# Reading a nanobody's interface with profilin

A tryptophan on a helix near the start of profilin is the landmark of this site, which also takes in a neighbouring loop and the helix at the chain's far end. This profilin, an actin-binding protein from Heteroconchia, is the target, and the binder is a 119-residue nanobody. Every structure and binding verdict here is a prediction from a modelled interface, not a measurement.

Target sequence: MGTLEQMPSSWNEYIGTVLSDSGHVSRSAIYGISDSRKWASSAGFDVTSDEVRSLVVGFTDPSRLWKDGVHLGGRKYTCTRSESSLIVGRESADGNGCVIFRCCKCLVIGTHEGEAHPGGCYSVVTKLGEYLKEHGI

Starting nanobody: EVQLVESGGGLVQPGGSLTLSCAASGSTSGIHFMAWYRQAPGKKRELVAGIGFLDRKKYMDSVKGRFTISRDNAKNSVYLQMNSLRAEDTAVYYCAAYKFSEGYIPRYWGQGTLVTVSS

In silico complex, binder last:
Amino acid sequence: MGTLEQMPSSWNEYIGTVLSDSGHVSRSAIYGISDSRKWASSAGFDVTSDEVRSLVVGFTDPSRLWKDGVHLGGRKYTCTRSESSLIVGRESADGNGCVIFRCCKCLVIGTHEGEAHPGGCYSVVTKLGEYLKEHGI
Amino acid sequence: EVQLVESGGGLVQPGGSLTLSCAASGSTSGIHFMAWYRQAPGKKRELVAGIGFLDRKKYMDSVKGRFTISRDNAKNSVYLQMNSLRAEDTAVYYCAAYKFSEGYIPRYWGQGTLVTVSS
Repeated sequence: MGTLEQMPSSWNEYIGTVLSDSGHVSRSAIYGISDSRKWASSAGFDVTSDEVRSLVVGFTDPSRLWKDGVHLGGRKYTCTRSESSLIVGRESADGNGCVIFRCCKCLVIGTHEGEAHPGGCYSVVTKLGEYLKEHGI
Repeated sequence: EVQLVESGGGLVQPGGSLTLSCAASGSTSGIHFMAWYRQAPGKKRELVAGIGFLDRKKYMDSVKGRFTISRDNAKNSVYLQMNSLRAEDTAVYYCAAYKFSEGYIPRYWGQGTLVTVSS
């Protein structure tokens, strides 16, 4: 527990510790707002630059999200909430969903699968997002 | 860049107490996690205690119950209260700070403060 390698020194380690290890988030990522570049992601979760740009636009003009859905790594979610710092999507058949929080310089993205209650993913993503926002990120 | 300055080290008898302090200066916006590490001669530098997200605290097993980490976010300072000190706690103690940056999280080190526990 007290090894140097257990302290988060990269964004990948940070999302592993805070999001993945929570048990409420199946896939997670952080992307830069200005350049749509990946800062971190869980293994195999590749949100494209076009998908990230669409999310960034959607925080100021959510009409496309309501019409066309939220797209993450080629998966489509129905947009169920759109606020200045928060986008929530759901895939109705299986209880799957996603949460995206807009910070100052990045987006925090989390998904959940097979969960009857999506509140755990929402809680962890929004708590991390607000924390990063407080730190200017 | 961030500068870290440790203080409070010294010579103390077994069973005694010391408080280490570390103040961060410079570009301190975005410091999110601060920690104390220590390194005894011939040993690897090891995490002693850390404080981070939602003020969650982490301690190495051998110091749990004896050491307490705390911080003052307004002063960008972190403290380590060390009680019931043992000879095995003798080491150079280093402050570390982790700063959020776009795409990466740099870690900064202080120069260290020596703690000697000896009768």

Numbering runs sequentially along each chain and follows no antibody scheme. Each design makes swaps in the parent sequence, meaning the best nanobody so far. Profilin's residues are always marked as the target's; all others belong to the binder.

## The CDR loops across the site

Problem: Characterise the predicted effect of swapping histidine 32 to serine and phenylalanine 53 to tyrosine.

Solution: Predicted binding improves, and this design becomes the parent sequence. In CDR1, Ser32 keeps a backbone hydrogen bond to target Tyr131 but gives up histidine's packing against target Tyr14 and Tyr131. In CDR2, Tyr53 leaves target Lys127, stays against target Val18, Leu128 and Tyr131, and adds a hydrogen bond to that leucine's backbone. This bond may help, but neither swap is tested alone.

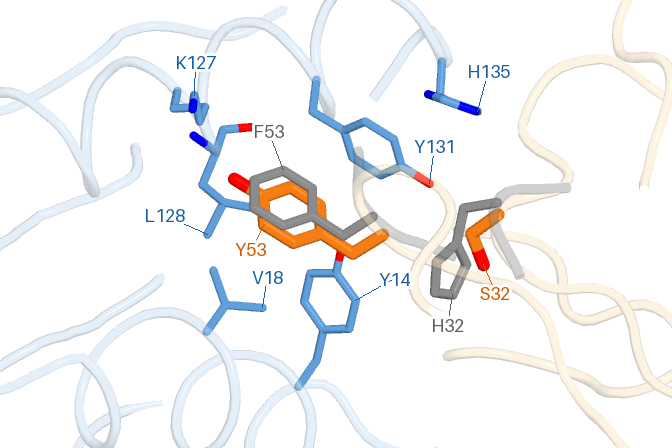
Phenylalanine 53 to tyrosine and histidine 32 to serine, with old side chains gray, new ones orange, and target residues, including Leu128 and Tyr131, blue. The close-ups each come from a single predicted structure, whose polar contacts are dashed; the text counts only contacts that most of the models share.

Problem: Does swapping serine 29 to leucine and tyrosine 98 to aspartate disrupt the modelled association?

Solution: Yes, predicted association suffers severely. In the parent sequence, Ser29 in CDR1 grazes target His135, while Tyr98 in CDR3 rests on target Met7. The variant cannot be placed reliably, so lost aromatic packing is only a possible cause.

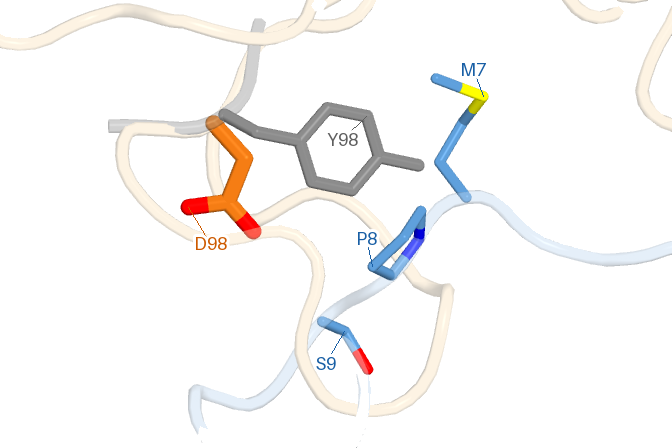
Tyrosine 98 to aspartate, overlaid on the parent's pose, near target Met7, Pro8 and Ser9.

Problem: Could swapping phenylalanine 33 to aspartate, tyrosine 53 to phenylalanine and tyrosine 104 to glutamate boost predicted binding?

Solution: No, binding is expected to fall sharply. The swaps remove a CDR1 ring lying against target Met7, Pro8 and Tyr14, the hydroxyl of Tyr53, and a CDR3 ring whose residue bonds to target Trp11 through the backbone. No dependable arrangement emerges to show which change matters.

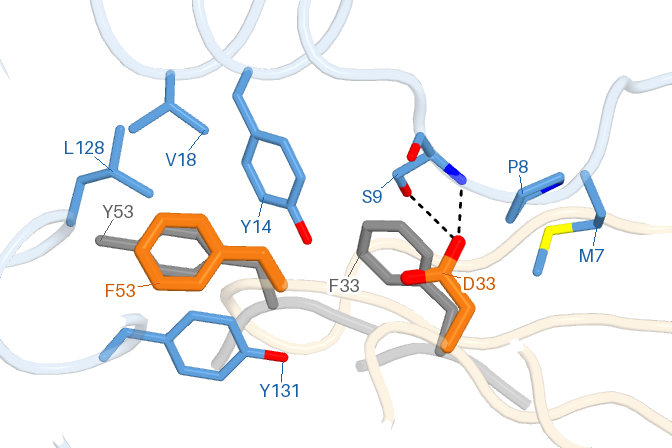
Tyrosine 53 to phenylalanine and phenylalanine 33 to aspartate, with target Met7, Tyr14 and Tyr131.

Problem: What does swapping phenylalanine 33 to aspartate and glutamate 102 to proline do to predicted affinity?

Solution: It lowers predicted affinity greatly. Glu102, in CDR3, lies against target Trp39 and forms a salt bridge with target Lys105; Pro102 merely brushes target Trp11. Asp33 gains hydrogen bonds to target Ser9, but the nanobody shifts and Tyr104 loses its backbone bond. Proline may distort the loop, though its effect is not isolated.

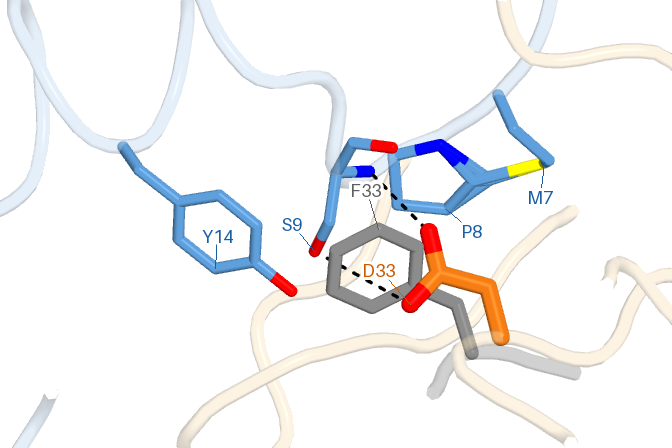
Phenylalanine 33 to aspartate, beside target Met7, Pro8, Ser9 and Tyr14.

Problem: Would skipping the design that swaps serine 101 to glycine, tyrosine 104 to glutamate and proline 106 to threonine mean missing a better predicted binder?

Solution: Yes, it is predicted to bind better, and all three swaps enter the parent sequence. Positions 101 and 104 keep their backbone hydrogen bonds to target Trp11, and position 106 still has no lasting contact. Nearby, Ile105 gains packing against target Ser9 and Tyr14, so CDR3 may simply settle more comfortably.

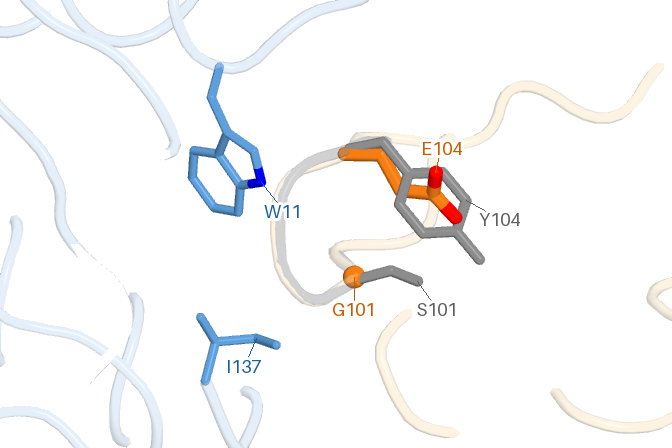
Serine 101 to glycine and tyrosine 104 to glutamate, with target Trp11 and Ile137.

Problem: Does swapping isoleucine 31 to leucine, glutamate 102 to glutamine and isoleucine 105 to lysine weaken or strengthen the modelled grip?

Solution: The modelled grip weakens greatly. Position 31 still only skims target His135, but Gln102 leaves target Trp39 and Lys105, and the nanobody moves. The new lysine keeps none of isoleucine's packing against target Ser9, Ser10, Trp11 and Tyr14. A charge plausibly suits that partly aromatic surface poorly, although the other swaps may contribute.

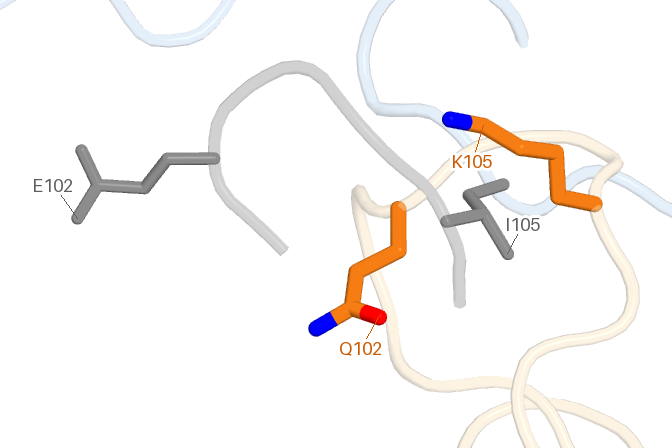
Glutamate 102 to glutamine and isoleucine 105 to lysine, with the old binder overlaid on the new pose.

## Facing the target's helices

Problem: Characterise the predicted effect of swapping phenylalanine 100 to isoleucine and glycine 103 to serine.

Solution: Predicted binding is badly impaired. Phe100, in CDR3, nestles among target Trp11, Tyr14, Tyr131, Leu132, His135 and Ile137. Isoleucine reaches only target Trp11 and Ile137, suggesting that it underfills this pocket. Ser103 meets target Trp39, and Ser32 gains hydrogen bonds to target Tyr14 and Tyr131, without rescuing the design.

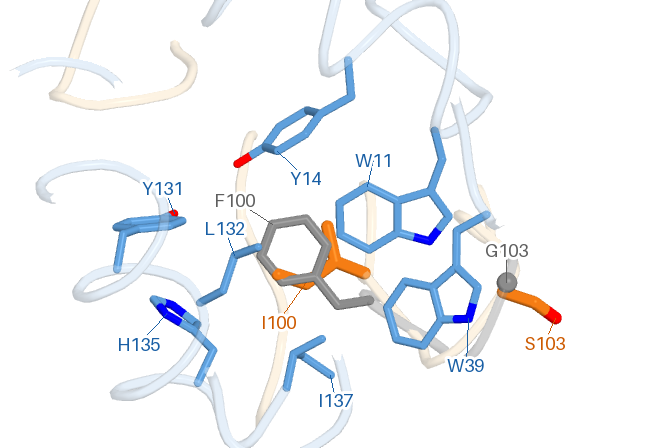
Phenylalanine 100 to isoleucine and glycine 103 to serine, with target Trp11, Trp39 and Tyr131.

Problem: Does swapping phenylalanine 100 to tyrosine disrupt the modelled association?

Solution: Yes, predicted association is severely disrupted. Phenylalanine sits between the target's helices, whereas the tyrosine variant has no trustworthy placement. Only a hydroxyl is added, so the largely hydrophobic pocket probably lacks room or a hydrogen-bond partner for it.

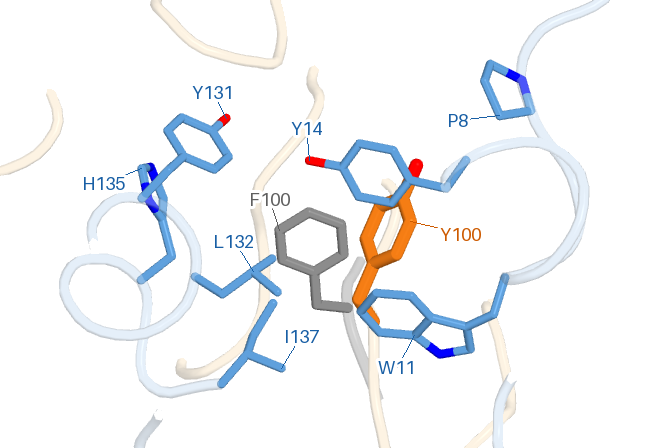
Phenylalanine 100 to tyrosine, among target Trp11, Tyr14, Leu132 and Ile137.

Problem: Could swapping tyrosine 53 to leucine boost predicted binding?

Solution: No, predicted binding drops steeply. Leu53 touches target Tyr14 and Tyr131 but loses target Val18 and Leu128, including the hydrogen bond. Phe100 also parts from target His135. Hydrophobicity alone seems insufficient without tyrosine's reach and hydroxyl.

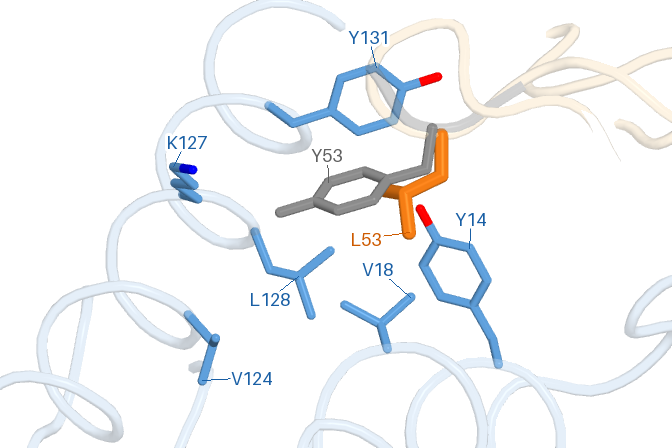
Tyrosine 53 to leucine, with target Tyr14, Val18, Leu128 and Tyr131.

Problem: What does swapping tyrosine 53 to leucine together with glycine 103 to alanine do to predicted affinity?

Solution: It lowers predicted affinity by a wide margin. Leu53 again misses target Val18 and Leu128. Ala103 leans on target Trp39, which glycine hardly reaches, but that small gain apparently cannot replace the tyrosine.

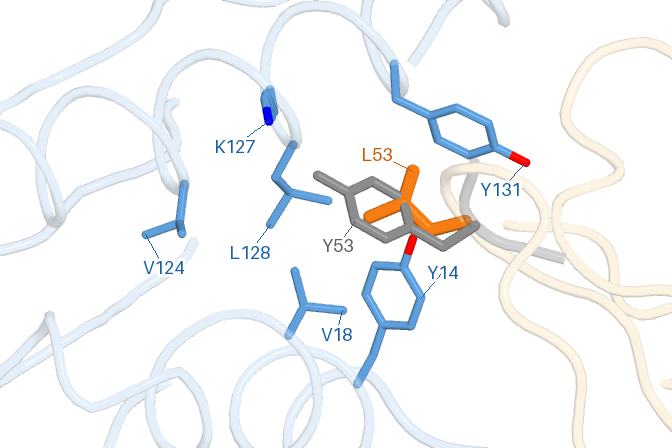
Tyrosine 53 to leucine, near target Val18, Lys127 and Leu128.

Problem: Would passing over the design that swaps tyrosine 53 to phenylalanine and phenylalanine 100 to valine mean missing a better predicted binder?

Solution: No, its computed binding is far poorer. Phe53 keeps the ring's packing and adds target Lys127, but loses the hydrogen bond. Val100 touches only target Trp11. An underfilled pocket is a likely cost, though the two effects cannot be separated.

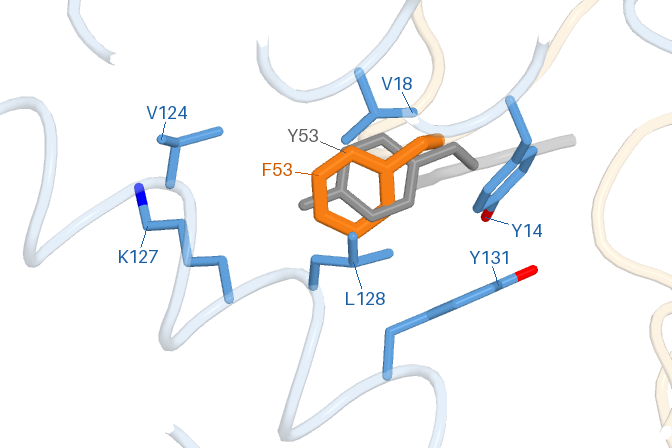
Tyrosine 53 to phenylalanine, with target Val18, Lys127, Leu128 and Tyr131.

## Along the target's N-terminal loop

Problem: Does swapping phenylalanine 33 to tryptophan, alanine 35 to methionine and lysine 58 to arginine weaken or strengthen the modelled grip?

Solution: The modelled grip becomes much weaker. Trp33 keeps target Met7 and Pro8 but loses target Tyr14, while Met35 makes fuller contact with target Met7. In CDR2, Arg58 trades a hydrogen bond to the backbone of target Gln6 for contact with target Leu4. Framework Leu47 loses target Glu5 and Gln6, so the combined bulk may displace this loop.

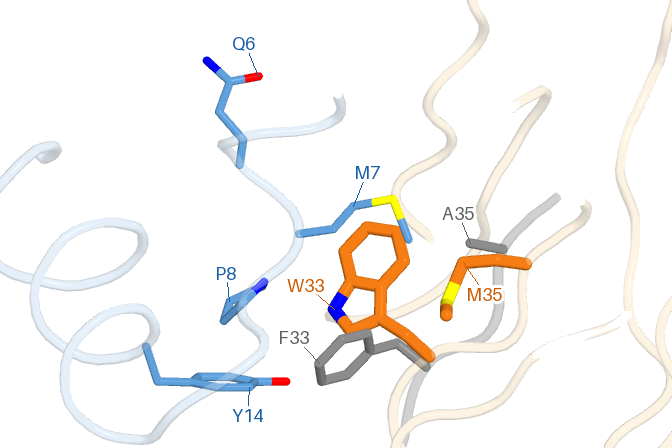
Phenylalanine 33 to tryptophan and alanine 35 to methionine, beside target Gln6, Met7 and Pro8.

Problem: Characterise the predicted effect of swapping serine 32 to arginine, phenylalanine 33 to leucine and glutamate 104 to arginine.

Solution: Predicted binding is essentially unchanged, and the parent sequence stays. Arg32 exchanges the backbone bond to target Tyr131 for packing against target His135, and Leu33 retains target Met7 and Pro8. Phe100 loses target Tyr131 and His135, while Tyr98 gains target Pro8. Position 104 keeps its backbone bond despite the charge reversal, suggesting that its side chain matters little.

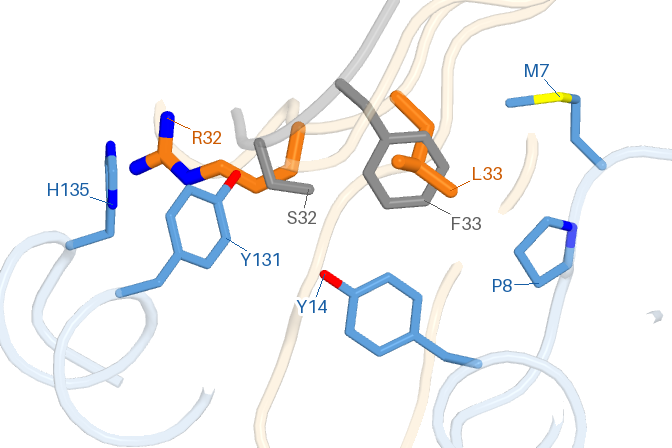
Phenylalanine 33 to leucine and serine 32 to arginine, with target Met7, Tyr131 and His135.

Problem: Does swapping phenylalanine 33 to aspartate, by itself, disrupt the modelled association?

Solution: No, predicted association is promoted, and Asp33 joins the parent sequence. It keeps target Met7 but gives up target Pro8 and Tyr14. Around it, Lys58 gains target Met7, Tyr98 gains target Pro8, and Ser32 bonds to target Tyr131 through its side chain instead of the backbone. The smaller residue may let its neighbours fit better. Both earlier designs containing this swap fare badly, which shows how little a group of swaps says about one member.

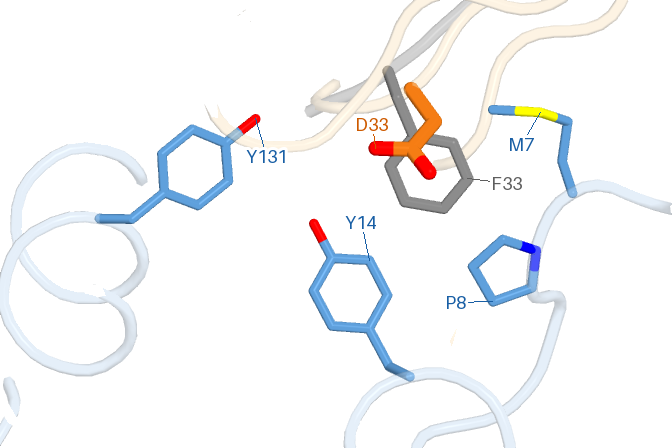
Phenylalanine 33 to aspartate, with target Met7, Pro8, Tyr14 and Tyr131.

## CDR3 and its neighbours

Problem: Could swapping tyrosine 98 to proline and glutamate 102 to proline boost predicted binding?

Solution: No, binding is expected to be far weaker. Pro98 keeps target Met7 but loses target Pro8 and Ser9; Pro102 keeps target Trp39 but loses target Lys105. The nanobody repositions, and Ser32 and Tyr53 lose hydrogen bonds. Proline restricts the backbone, so the pair may force an unsuitable shape on CDR3.

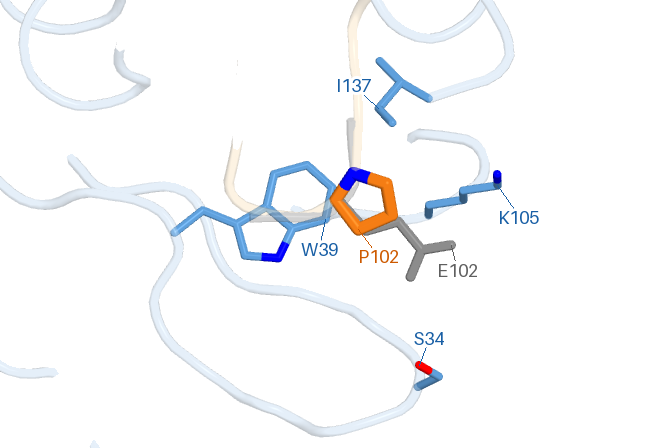
Glutamate 102 to proline, near target Trp39 and Lys105.

Problem: What does swapping serine 32 to alanine, lysine 58 to histidine and glycine 101 to valine do to predicted affinity?

Solution: Nothing meaningful; predicted affinity holds steady, and the swaps are not kept. Ala32 moves from target Tyr131 to target His135, but Asp33 now hydrogen-bonds to that tyrosine, perhaps compensating. His58 touches target Leu4 instead of target Met7, and Val101 preserves the backbone bond to target Trp11.

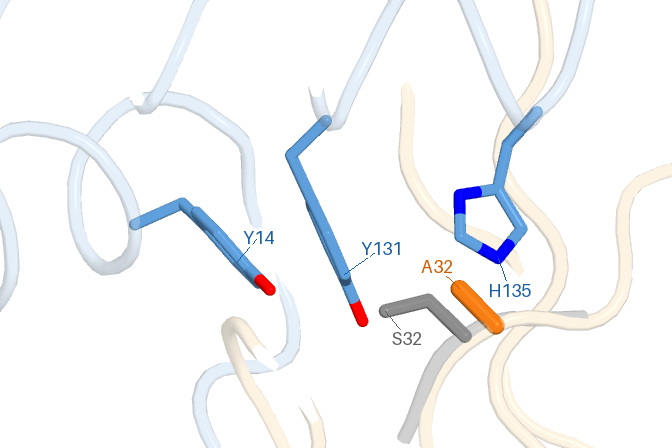
Serine 32 to alanine, with target Tyr14, Tyr131 and His135.

Problem: Would omitting the design that swaps serine 32 to histidine and phenylalanine 100 to leucine mean missing a better predicted binder?

Solution: No, predicted binding declines. His32 maintains the contacts with target Tyr131 and adds target Tyr14, but Leu100 reaches only target Trp11 and Ile137. The loss is milder than in the other designs that replace Phe100, yet again suggests incomplete filling of the pocket.

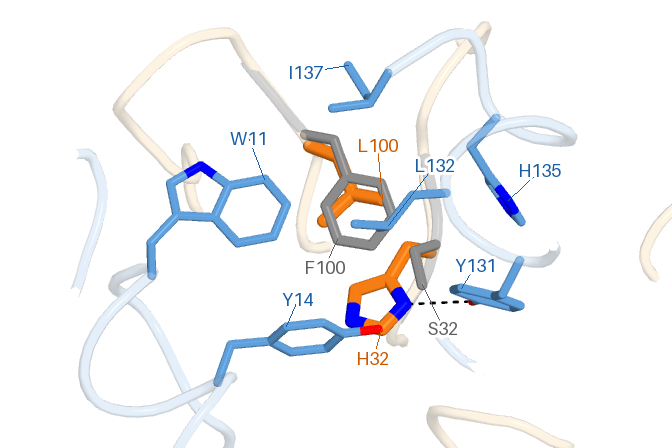
Phenylalanine 100 to leucine and serine 32 to histidine, with target Trp11, Tyr14 and Tyr131.

Problem: Does swapping glutamate 102 to methionine weaken or strengthen the modelled grip?

Solution: Neither; the modelled grip is about the same, and the parent sequence stands. Met102 lies against target Trp39 and Lys105 as glutamate does, but forms no salt bridge. Packing by a long, flexible side chain appears sufficient here.

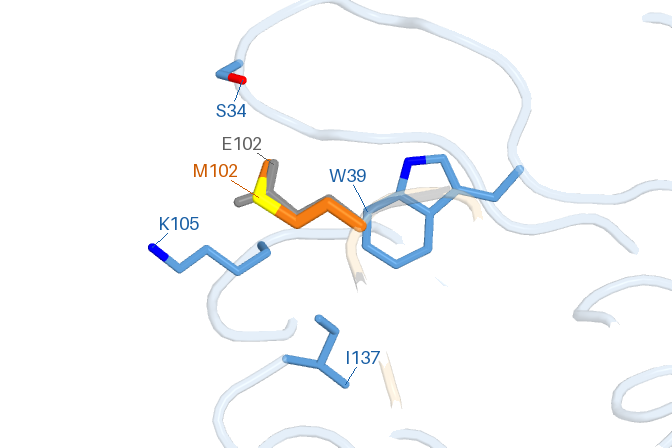
Glutamate 102 to methionine, beside target Trp39 and Lys105.

## What this profilin surface wants

The best design is predicted to bind far better than the start. It carries histidine 32 to serine, phenylalanine 33 to aspartate, phenylalanine 53 to tyrosine, serine 101 to glycine, tyrosine 104 to glutamate and proline 106 to threonine, and its interface is modelled with confidence.

Final nanobody: EVQLVESGGGLVQPGGSLTLSCAASGSTSGISDMAWYRQAPGKKRELVAGIGYLDRKKYMDSVKGRFTISRDNAKNSVYLQMNSLRAEDTAVYYCAAYKFGEGEITRYWGQGTLVTVSS

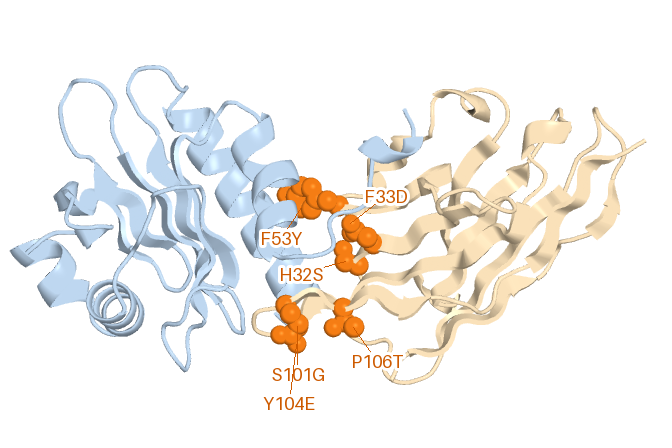
The whole final complex, with the target pale blue, the binder pale orange and side chains that differ from the start as orange spheres.

The predictions favor two aromatic anchors against the target's helices. Position 100 wants phenylalanine, in the pocket that runs from target Trp11 and Tyr14 to target Leu132 and Ile137. Position 53 does best with tyrosine, which in the final model covers target Val18, Leu128 and Tyr131 and hydrogen-bonds to the backbone of target Lys127 and Leu128.

Around these anchors, the favored designs keep Tyr98 and Ile105 against the target's N-terminal stretch, though neither is tested alone. Positions 101 and 104 hold target Trp11 through backbone bonds and accept varied side chains. Position 102 suits a long side chain, glutamate or methionine, against target Trp39 and Lys105. Position 32 is tolerant, and position 33 prefers aspartate to phenylalanine in the final setting.

The predictions argue against an aliphatic residue at either anchor and against a hydroxyl on Phe100. With less certainty, because these swaps come in groups, they also disfavor proline at 98 or 102, aspartate at 98, lysine at binder position 105, and added bulk around target Met7.